Engineering a nanobody against an ArsR-type protein

The target is an HTH arsR-type domain-containing protein: MDAQQRNQLAALFHALADPTRLQILEHLKIGEHKVKDLTEHLGLAQSTVSAHLACLRDSELVSVRTQGRASMYSLNDSPQLEQVLSKAGELSRPGITAHHWNEQHPHAEAEK

The starting nanobody, numbered sequentially rather than by an antibody scheme, is: QVQLVESGGGLVQPGGSLRLSCAASGFYFPTYAMYWVRQPPGKGLEWVSGITESGDYAIYADSVEGRFTIIRDNDKKMVYLQMTSLKTEDTAVYYCAKGFGVRRLRKENYEGQGTQVTVSS

A model of the two together, with the target as the first chain:
């Protein structure tokens, strides 16, 4: 992996490093949404959802199309993105991560 | 090993109800969107419904919207399909599936043998 590829990968992870954006991606995996649909489902202000969608669109993770007067957001068709998200969820699940690399340290705490 | 085990199918009359179950194992169930698809006799696979990882949002094919409800229980690793107002056109083998590619009917997402639903008078 060269330096440009490393920077592009870091940009991808920055786009994913937000709980709200991850929740938006969960919804878009199963179908297209209007911004209004996402605000209702997530209980967030429209400006907040729109800012997160802009971030995801700028990172090429989602696309937008016009249907009538509505803007319809969808997940870009990427089986690799789904695999990344699902595997990251598996890696981060409680107990597995702690057991895998932290067996020699009590879970109470470790100072850094 | 991934396993998806469907059950709850049977023979019902038009207008009847059934509840399908899907027991999942071998993967970290809470991080996967889950889906139902079906294969009518002599036809290809049709997408039926999908549900988000948390279960907070579900979507349906037009042909079943208002009649079918998808539900998940992440603690029990279960997906359900509550079917009501069944029609003869709903006759099919029903499969549950995991992952994004299901809306494109990718075969690698179908691990179970399915459960037969027959709607006949």
């Amino acid at each position: 992996m060269d330096a440009q590829q490393r920077n592009q990968l870091a940009a991808l992870f920055h786009a994913l490093a937000d709980p709200t954006r991850l929740q938006i991606l969960e919804h878009l995996k199963i179908g297209e949404h209007k911004v209004k649909d996402l605000t209702e489902h997530l209980g967030l202000a429209q400006s907040t959802v729109s800012a997160h969608l802009a971030c995801l669109r700028d990172s090429e993770l989602v696309s937008v199309r016009t249907q009538g007067r509505a803007s319809m957001y969808s997940l870009n068709d990427s089986p690799q993105l789904e695999q990344v998200l699902s595997k990251a969820g598996e890696l981060s699940r409680p107990g597995i991560t702690a057991h895998h690399w932290n067996e020699q340290h009590p879970h109470a705490e470790a100072e850094k | 090993q991934v396993q998806l085990v469907e059950s709850g199918g049977g023979l019902v009359q038009p207008g009847g109800s059934l509840r399908l179950s899907c027991a999942a194992s071998g993967f970290y169930f809470p991080t996967y969107a889950m889906y139902w698809v079906r294969q009518p006799p002599g036809k290809g696979l049709e997408w039926v419904s999908g549900i988000t990882e948390s279960g907070d949002y579900a979507i349906y094919a037009d042909s079943v919207e208002g009649r079918f409800t998808i539900i998940r229980d992440n603690d029990k690793k279960m997906v359900y399909l509550q079917m009501t107002s069944l029609k003869t056109e709903d006759t099919a083998v029903y499969y549950c599936a995991k992952g994004f590619g299901v809306r494109r009917l990718r075969k690698e997402n179908y691990e179970g043998q399915g459960t037969q639903v027959t709607v006949s008078s």

All structures and effects on binding described here come from computation, and none has been measured.

The first step mutates the nanobody with A58→V/R104→H, and the variant ranks far lower than its parent, the starting design. In the parent, A58 only grazes target I30, while R104 forms a salt bridge with target D77. The variant cannot be placed reliably on the target. Histidine, shorter and mostly neutral, would probably give up the bridge, but either mutation could be responsible.

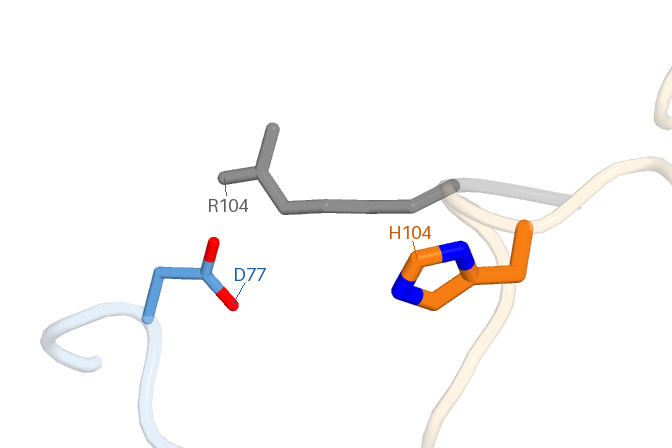
R104→H is overlaid on the parent's pose near target D77, with the old side chain gray, the new one orange and target residues blue. Each close-up shows one of several predicted models, with close polar atoms joined by dashes; some don't hold up in repeat predictions, and the text doesn't count them.

Y32→N/D56→S is predicted to destabilize the complex. The parent's Y32 rests against target S86 and hydrogen bonds to target E90, whereas D56 hardly reaches target Q23 and H27. No dependable model of the variant emerges, but asparagine may be too short to replace the tyrosine.

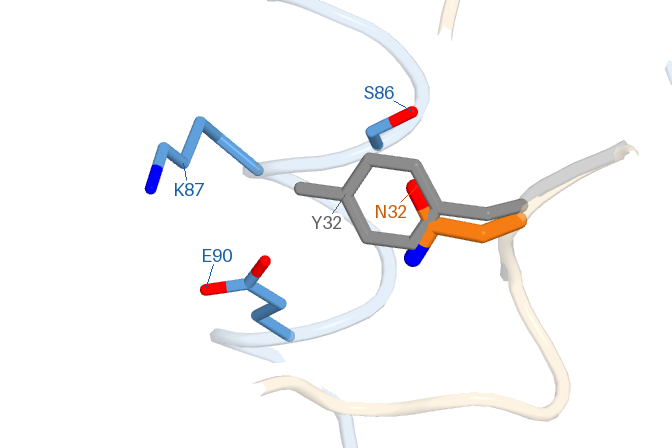
Y32→N is overlaid on the parent's pose beside target S86, K87 and E90.

With A58→Y/I59→L, the design ranks lower and its placement is uncertain. The parent's I59 packs against target I30, which A58 just brushes. Moving the side-chain branch at 59 could spoil that fit, as could adding a bulky ring next door.

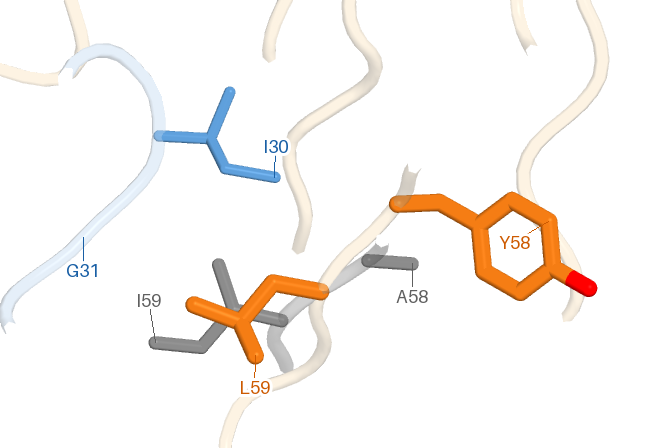
A58→Y and I59→L are shown with target I30 and G31.

Y28→W/Y57→F leaves the ranking essentially unchanged. Tryptophan lies against target E90 and R93 as Y28 does, and phenylalanine keeps the contacts of Y57 with target H27, I30, H33 and H41. Both sites appear to accept another aromatic ring, but without a gain the parent is retained.

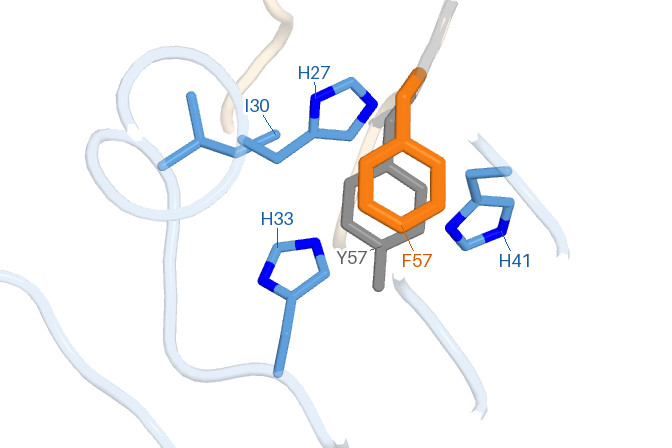
Y57→F is shown among target H27, I30, H33 and H41.

Next, T31→A/F100→L underperforms severely in silico. In the parent, T31 touches target G89, and F100 sits against target K29, L75 and E82, with a backbone hydrogen bond to that glutamate. Both replacements are smaller and may leave space unfilled, although the variant's pose is too uncertain to tell.

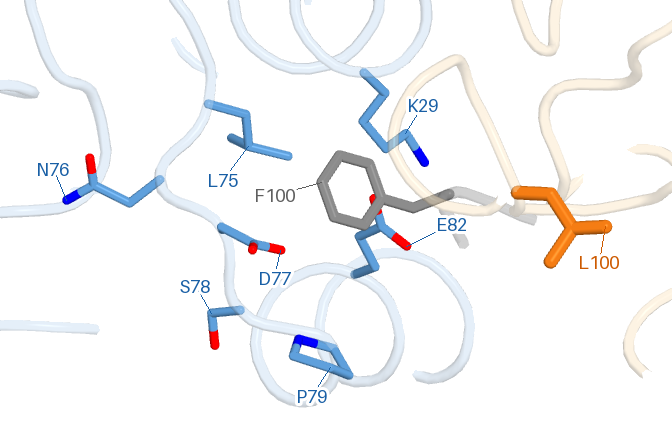
F100→L is shown with nearby target residues, including K29, L75 and E82.

Y57→Q/F100→R also ranks far lower, with no trustworthy pose. It removes the ring facing the target's histidines together with the ring beside target L75. Flexible polar side chains are plausibly poor substitutes for these broad packing surfaces.

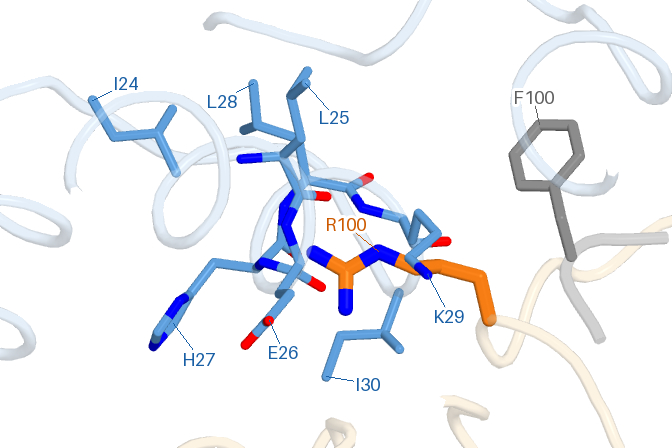
F100→R is overlaid on the parent's pose, with target residues I24 through I30.

E53→D/R103→K is predicted to stabilize the complex greatly, and becomes the parent. The shorter D53 keeps the salt bridge to target K29 and now also packs against it, while remaining near the like-charged target E26. K103 skims target I30 and G31, where arginine has no steady contact.

Elsewhere, the nanobody's T31 leaves target G89 for L85 and S86 and gains a backbone hydrogen bond to target K29. Y32 loses its bond to target E90, and Y57 its contact with target H33. A closer fit around the target lysine may explain the gain, but neither mutation can be credited alone.

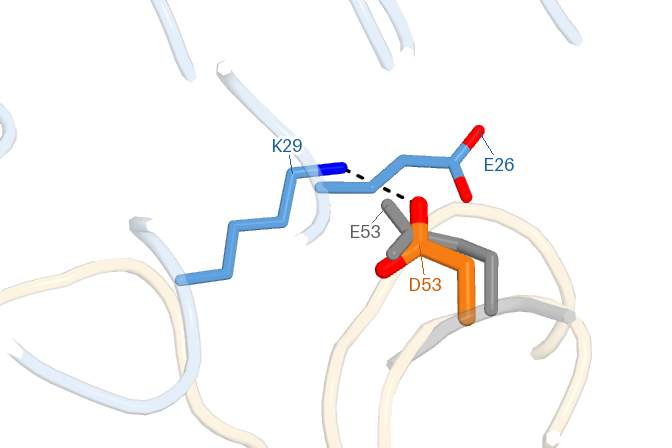
E53→D is shown with target E26 and K29.

Against this new parent, T31→V/D53→S ranks far lower. No reliable pose results, but serine cannot supply the charge that D53 offers target K29. Valine also removes a hydroxyl from the residue lying against target L85 and S86, which may add to the cost.

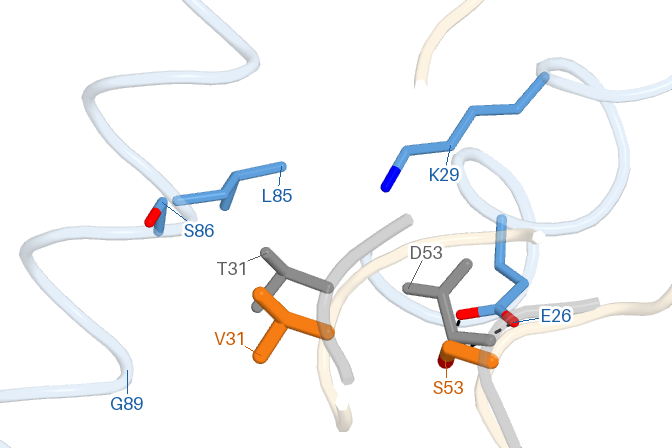
T31→V and D53→S are shown with target E26, K29, L85, S86 and G89.

For D53→R/G101→I, the prediction is strong destabilization. Both parent residues hold target K29, D53 by its salt bridge and G101 by a hydrogen bond between backbones. The variant's geometry is unresolved, but arginine could repel the lysine, and isoleucine could crowd the backbone approach.

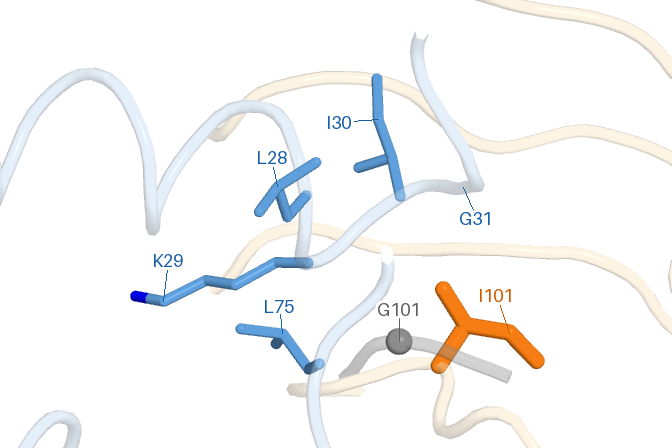
G101→I is shown with target L28, K29, I30, G31 and L75.

Y35→R/R104→A falls far below the parent in silico and finds no convincing pose. The parent's Y35 packs against target I30 and hydrogen bonds to the backbone of target K29. Since R104 no longer has a steady target contact, a charge beside the hydrophobic isoleucine seems the likelier problem.

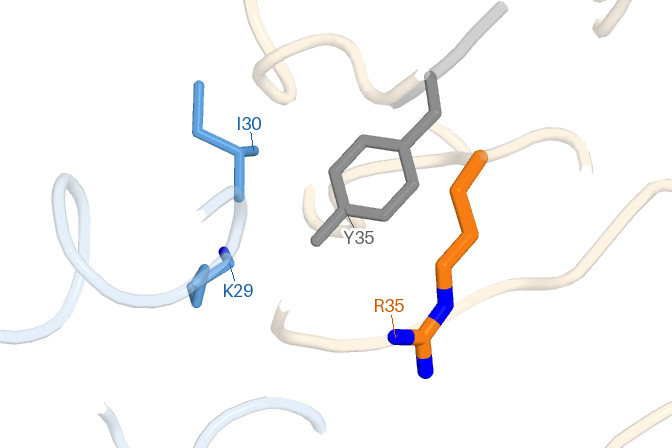
Y35→R is shown with target K29 and I30.

Y35→F/Y57→F outperforms the parent in silico and is carried forward. F35 stays against target I30 but gives up the hydrogen bond to target K29. F57 still packs against target H27 and H41, losing the bond to H41 and the contact with target I30. These losses do not explain the gain. One possibility is that the tyrosine hydroxyls cost more to strip of water than their bonds repay.

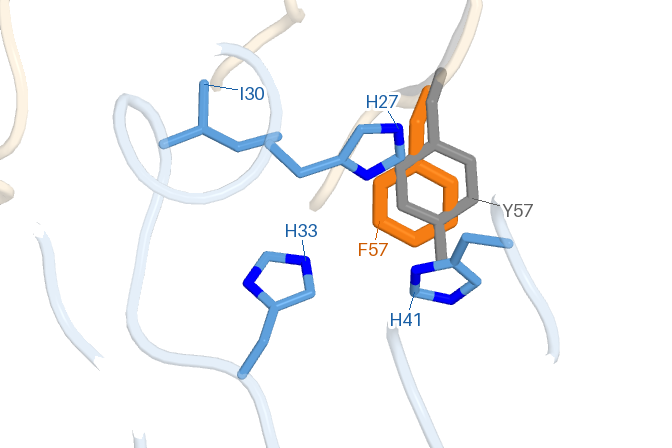
Y57→F is shown with target H27, I30, H33 and H41.

In the next step, T52→I/D53→G ranks lower. Isoleucine keeps the threonine's contacts with target H27 and I30 and adds target E26, to which G53 makes a backbone hydrogen bond. However, the salt bridge to target K29 disappears, as does a bond from D56 to target Q23, and these losses apparently outweigh the additions.

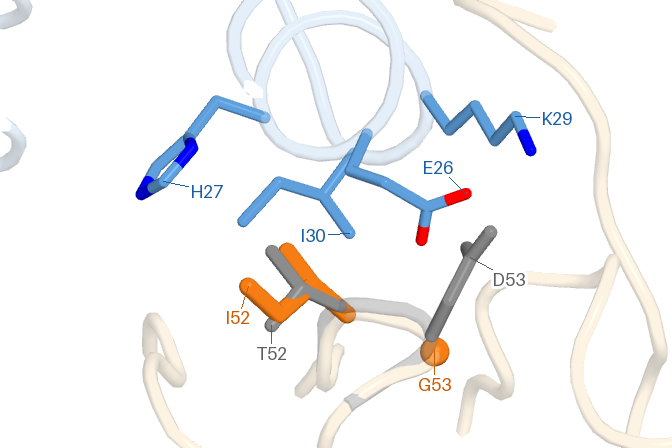
T52→I and D53→G are shown with target E26, H27, K29 and I30.

Y28→L/G50→D is predicted to destabilize the complex substantially. Leucine still meets target G89 and E90 but lacks the tyrosine's hydrogen bond to the G89 backbone. D50 presses a carboxylate against target I30, probably an unfavorable setting for a charge, and F35 loses its packing there. T31 also parts from target L85, and D56 from target Q23.

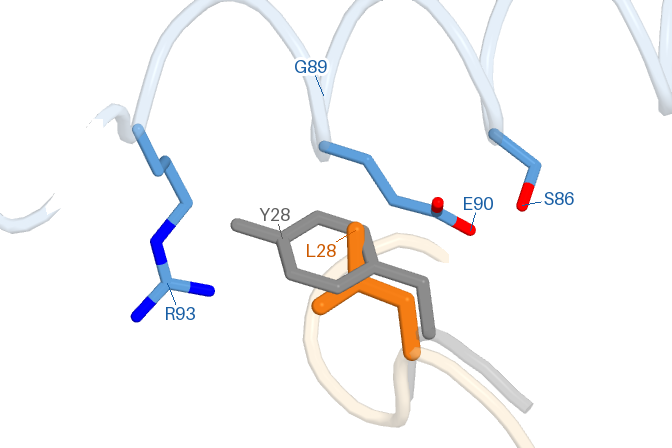
Y28→L is shown with target S86, G89, E90 and R93.

Y32→W/D56→R underperforms in silico. Tryptophan stays against target E82 but hydrogen bonds to target S86 instead, while arginine loses the aspartate's bond to target Q23. Nanobody residues 52 to 54 gain contacts with target E26, yet Y28 loses its bond to target G89, and T31 leaves target L85 and S86. The larger ring may displace its neighbors from this target helix.

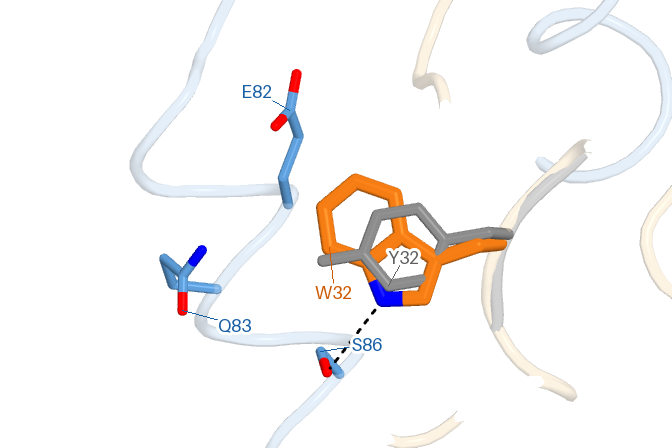
Y32→W is shown with target E82, Q83 and S86.

With D53→N/F57→Q, the ranking drops sharply. Glutamine hydrogen bonds to target H27, H33 and H41, but asparagine, though close to aspartate in size, loses the salt bridge and packing with target K29. Y28 also loses its bond to target G89. New polar contacts seem unable to make up for the missing charge and ring.

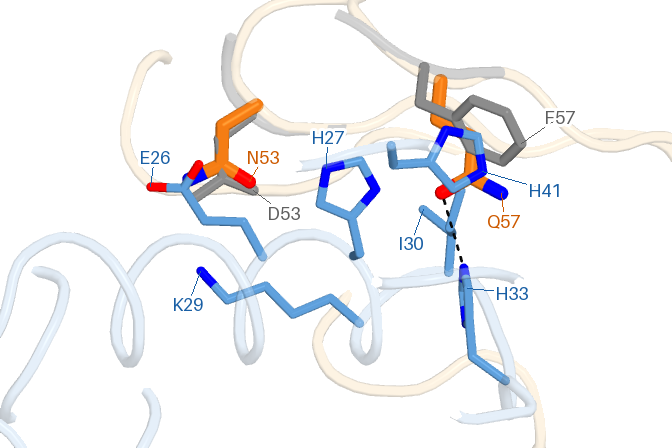
D53→N and F57→Q are shown with target E26, H27, K29, I30, H33 and H41.

A33→L/I51→L likewise ranks far lower. Position 51 remains at the fringe of target I30, while L33 extends the alanine's contact with target K29 to I30. S54 and D56 gain hydrogen bonds to target E26 and H27, respectively, but F35 leaves target I30, F100 leaves target L75, and K98 loses its salt bridge to target E82. Extra bulk at 33 may wedge these surfaces apart.

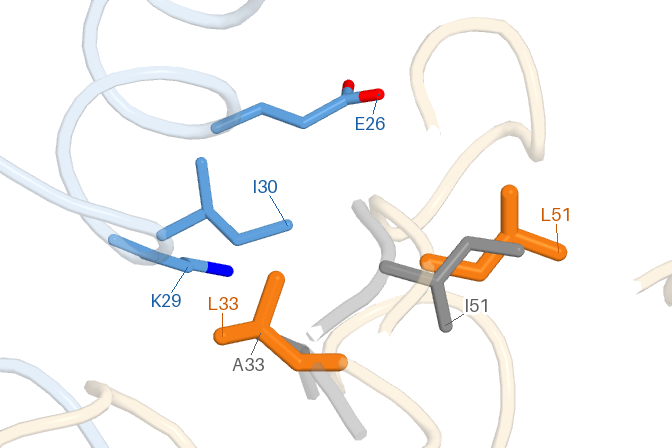
A33→L and I51→L are shown with target E26, K29 and I30.

Y32→N/G101→V is expected to destabilize the complex. Valine preserves the backbone bond to target K29, so that bond does not require glycine. Asparagine, however, loses hold of target E82 and only grazes target S86. Y28 loses its bond to target G89, and T31 slides from target L85 and S86 to G89, suggesting a looser fit along this helix.

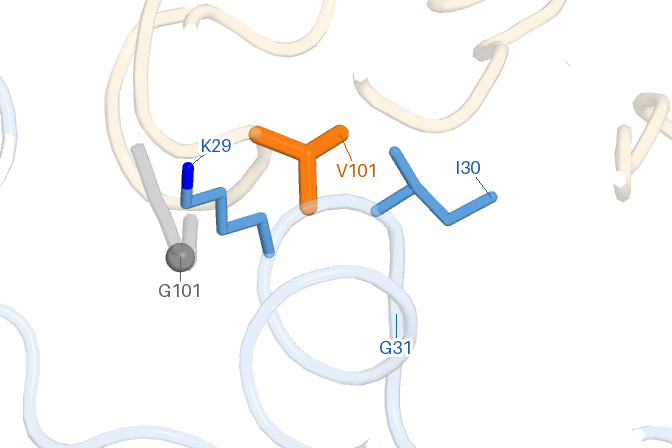
G101→V is shown near target K29, I30 and G31, with the parent overlaid on the variant's pose.

S54→D/F57→Y ranks below the parent. Tyrosine adds packing against target I30 and H33, but D54 brings another negative charge close to target E26, and D56 loses its bond to target Q23. Repulsion is a plausible cause, although the restored hydroxyl may contribute.

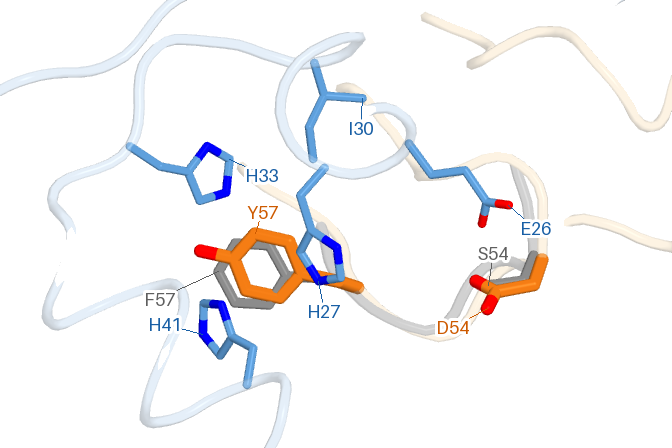
S54→D and F57→Y are shown with target E26, H27, I30, H33 and H41.

D56→G/F57→Y also underperforms in silico. Glycine forfeits the bond to target Q23, while tyrosine touches target I30 and hydrogen bonds to target H41. T52 and S54 gain bonds to target E26, and the charge of D53 no longer lies close to it. These apparent benefits may be outweighed by the loss of D56, a more flexible loop or the cost of burying the hydroxyl.

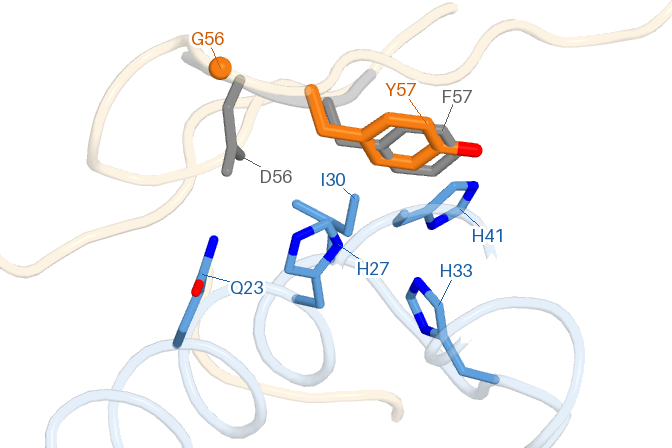
D56→G and F57→Y are shown with target Q23, H27, I30, H33 and H41.

The best design carries Y35→F/E53→D/Y57→F/R103→K, ranks far higher than the start and has a confidently predicted interface: QVQLVESGGGLVQPGGSLRLSCAASGFYFPTYAMFWVRQPPGKGLEWVSGITDSGDFAIYADSVEGRFTIIRDNDKKMVYLQMTSLKTEDTAVYYCAKGFGVKRLRKENYEGQGTQVTVSS

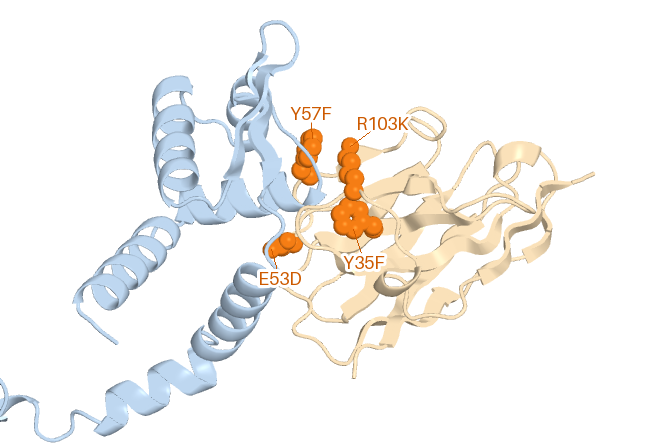
The whole complex is shown with the target pale blue, the nanobody pale orange and the side chains that differ from the start as orange spheres.

The predictions favor a binder that surrounds target K29 and I30. The lysine is met by aspartate at 53, a small residue at 33, the backbones of T31 and G101, and phenylalanine at 100, which also covers target L75, L81 and L85. The isoleucine is suited by the uncharged F35, T52 and I59. To one side, an aromatic ring at 57 faces target H27 and H41, and D56 bonds to target Q23. To the other, Y28, T31, Y32 and K98 hold the target helix from E82 to E90. Phenylalanines at 35 and 57, taken together, are preferred to tyrosines.

Because the mutations come in pairs, individual cautions remain inferences. The predictions argue against removing the charge at 53, replacing interface rings with nonaromatic side chains, enlarging residue 33, placing charges against target I30 or adding an acid near target E26. They favor conservative changes that preserve the overall fit, and extra hydrogen bonds alone are no guarantee of a higher rank.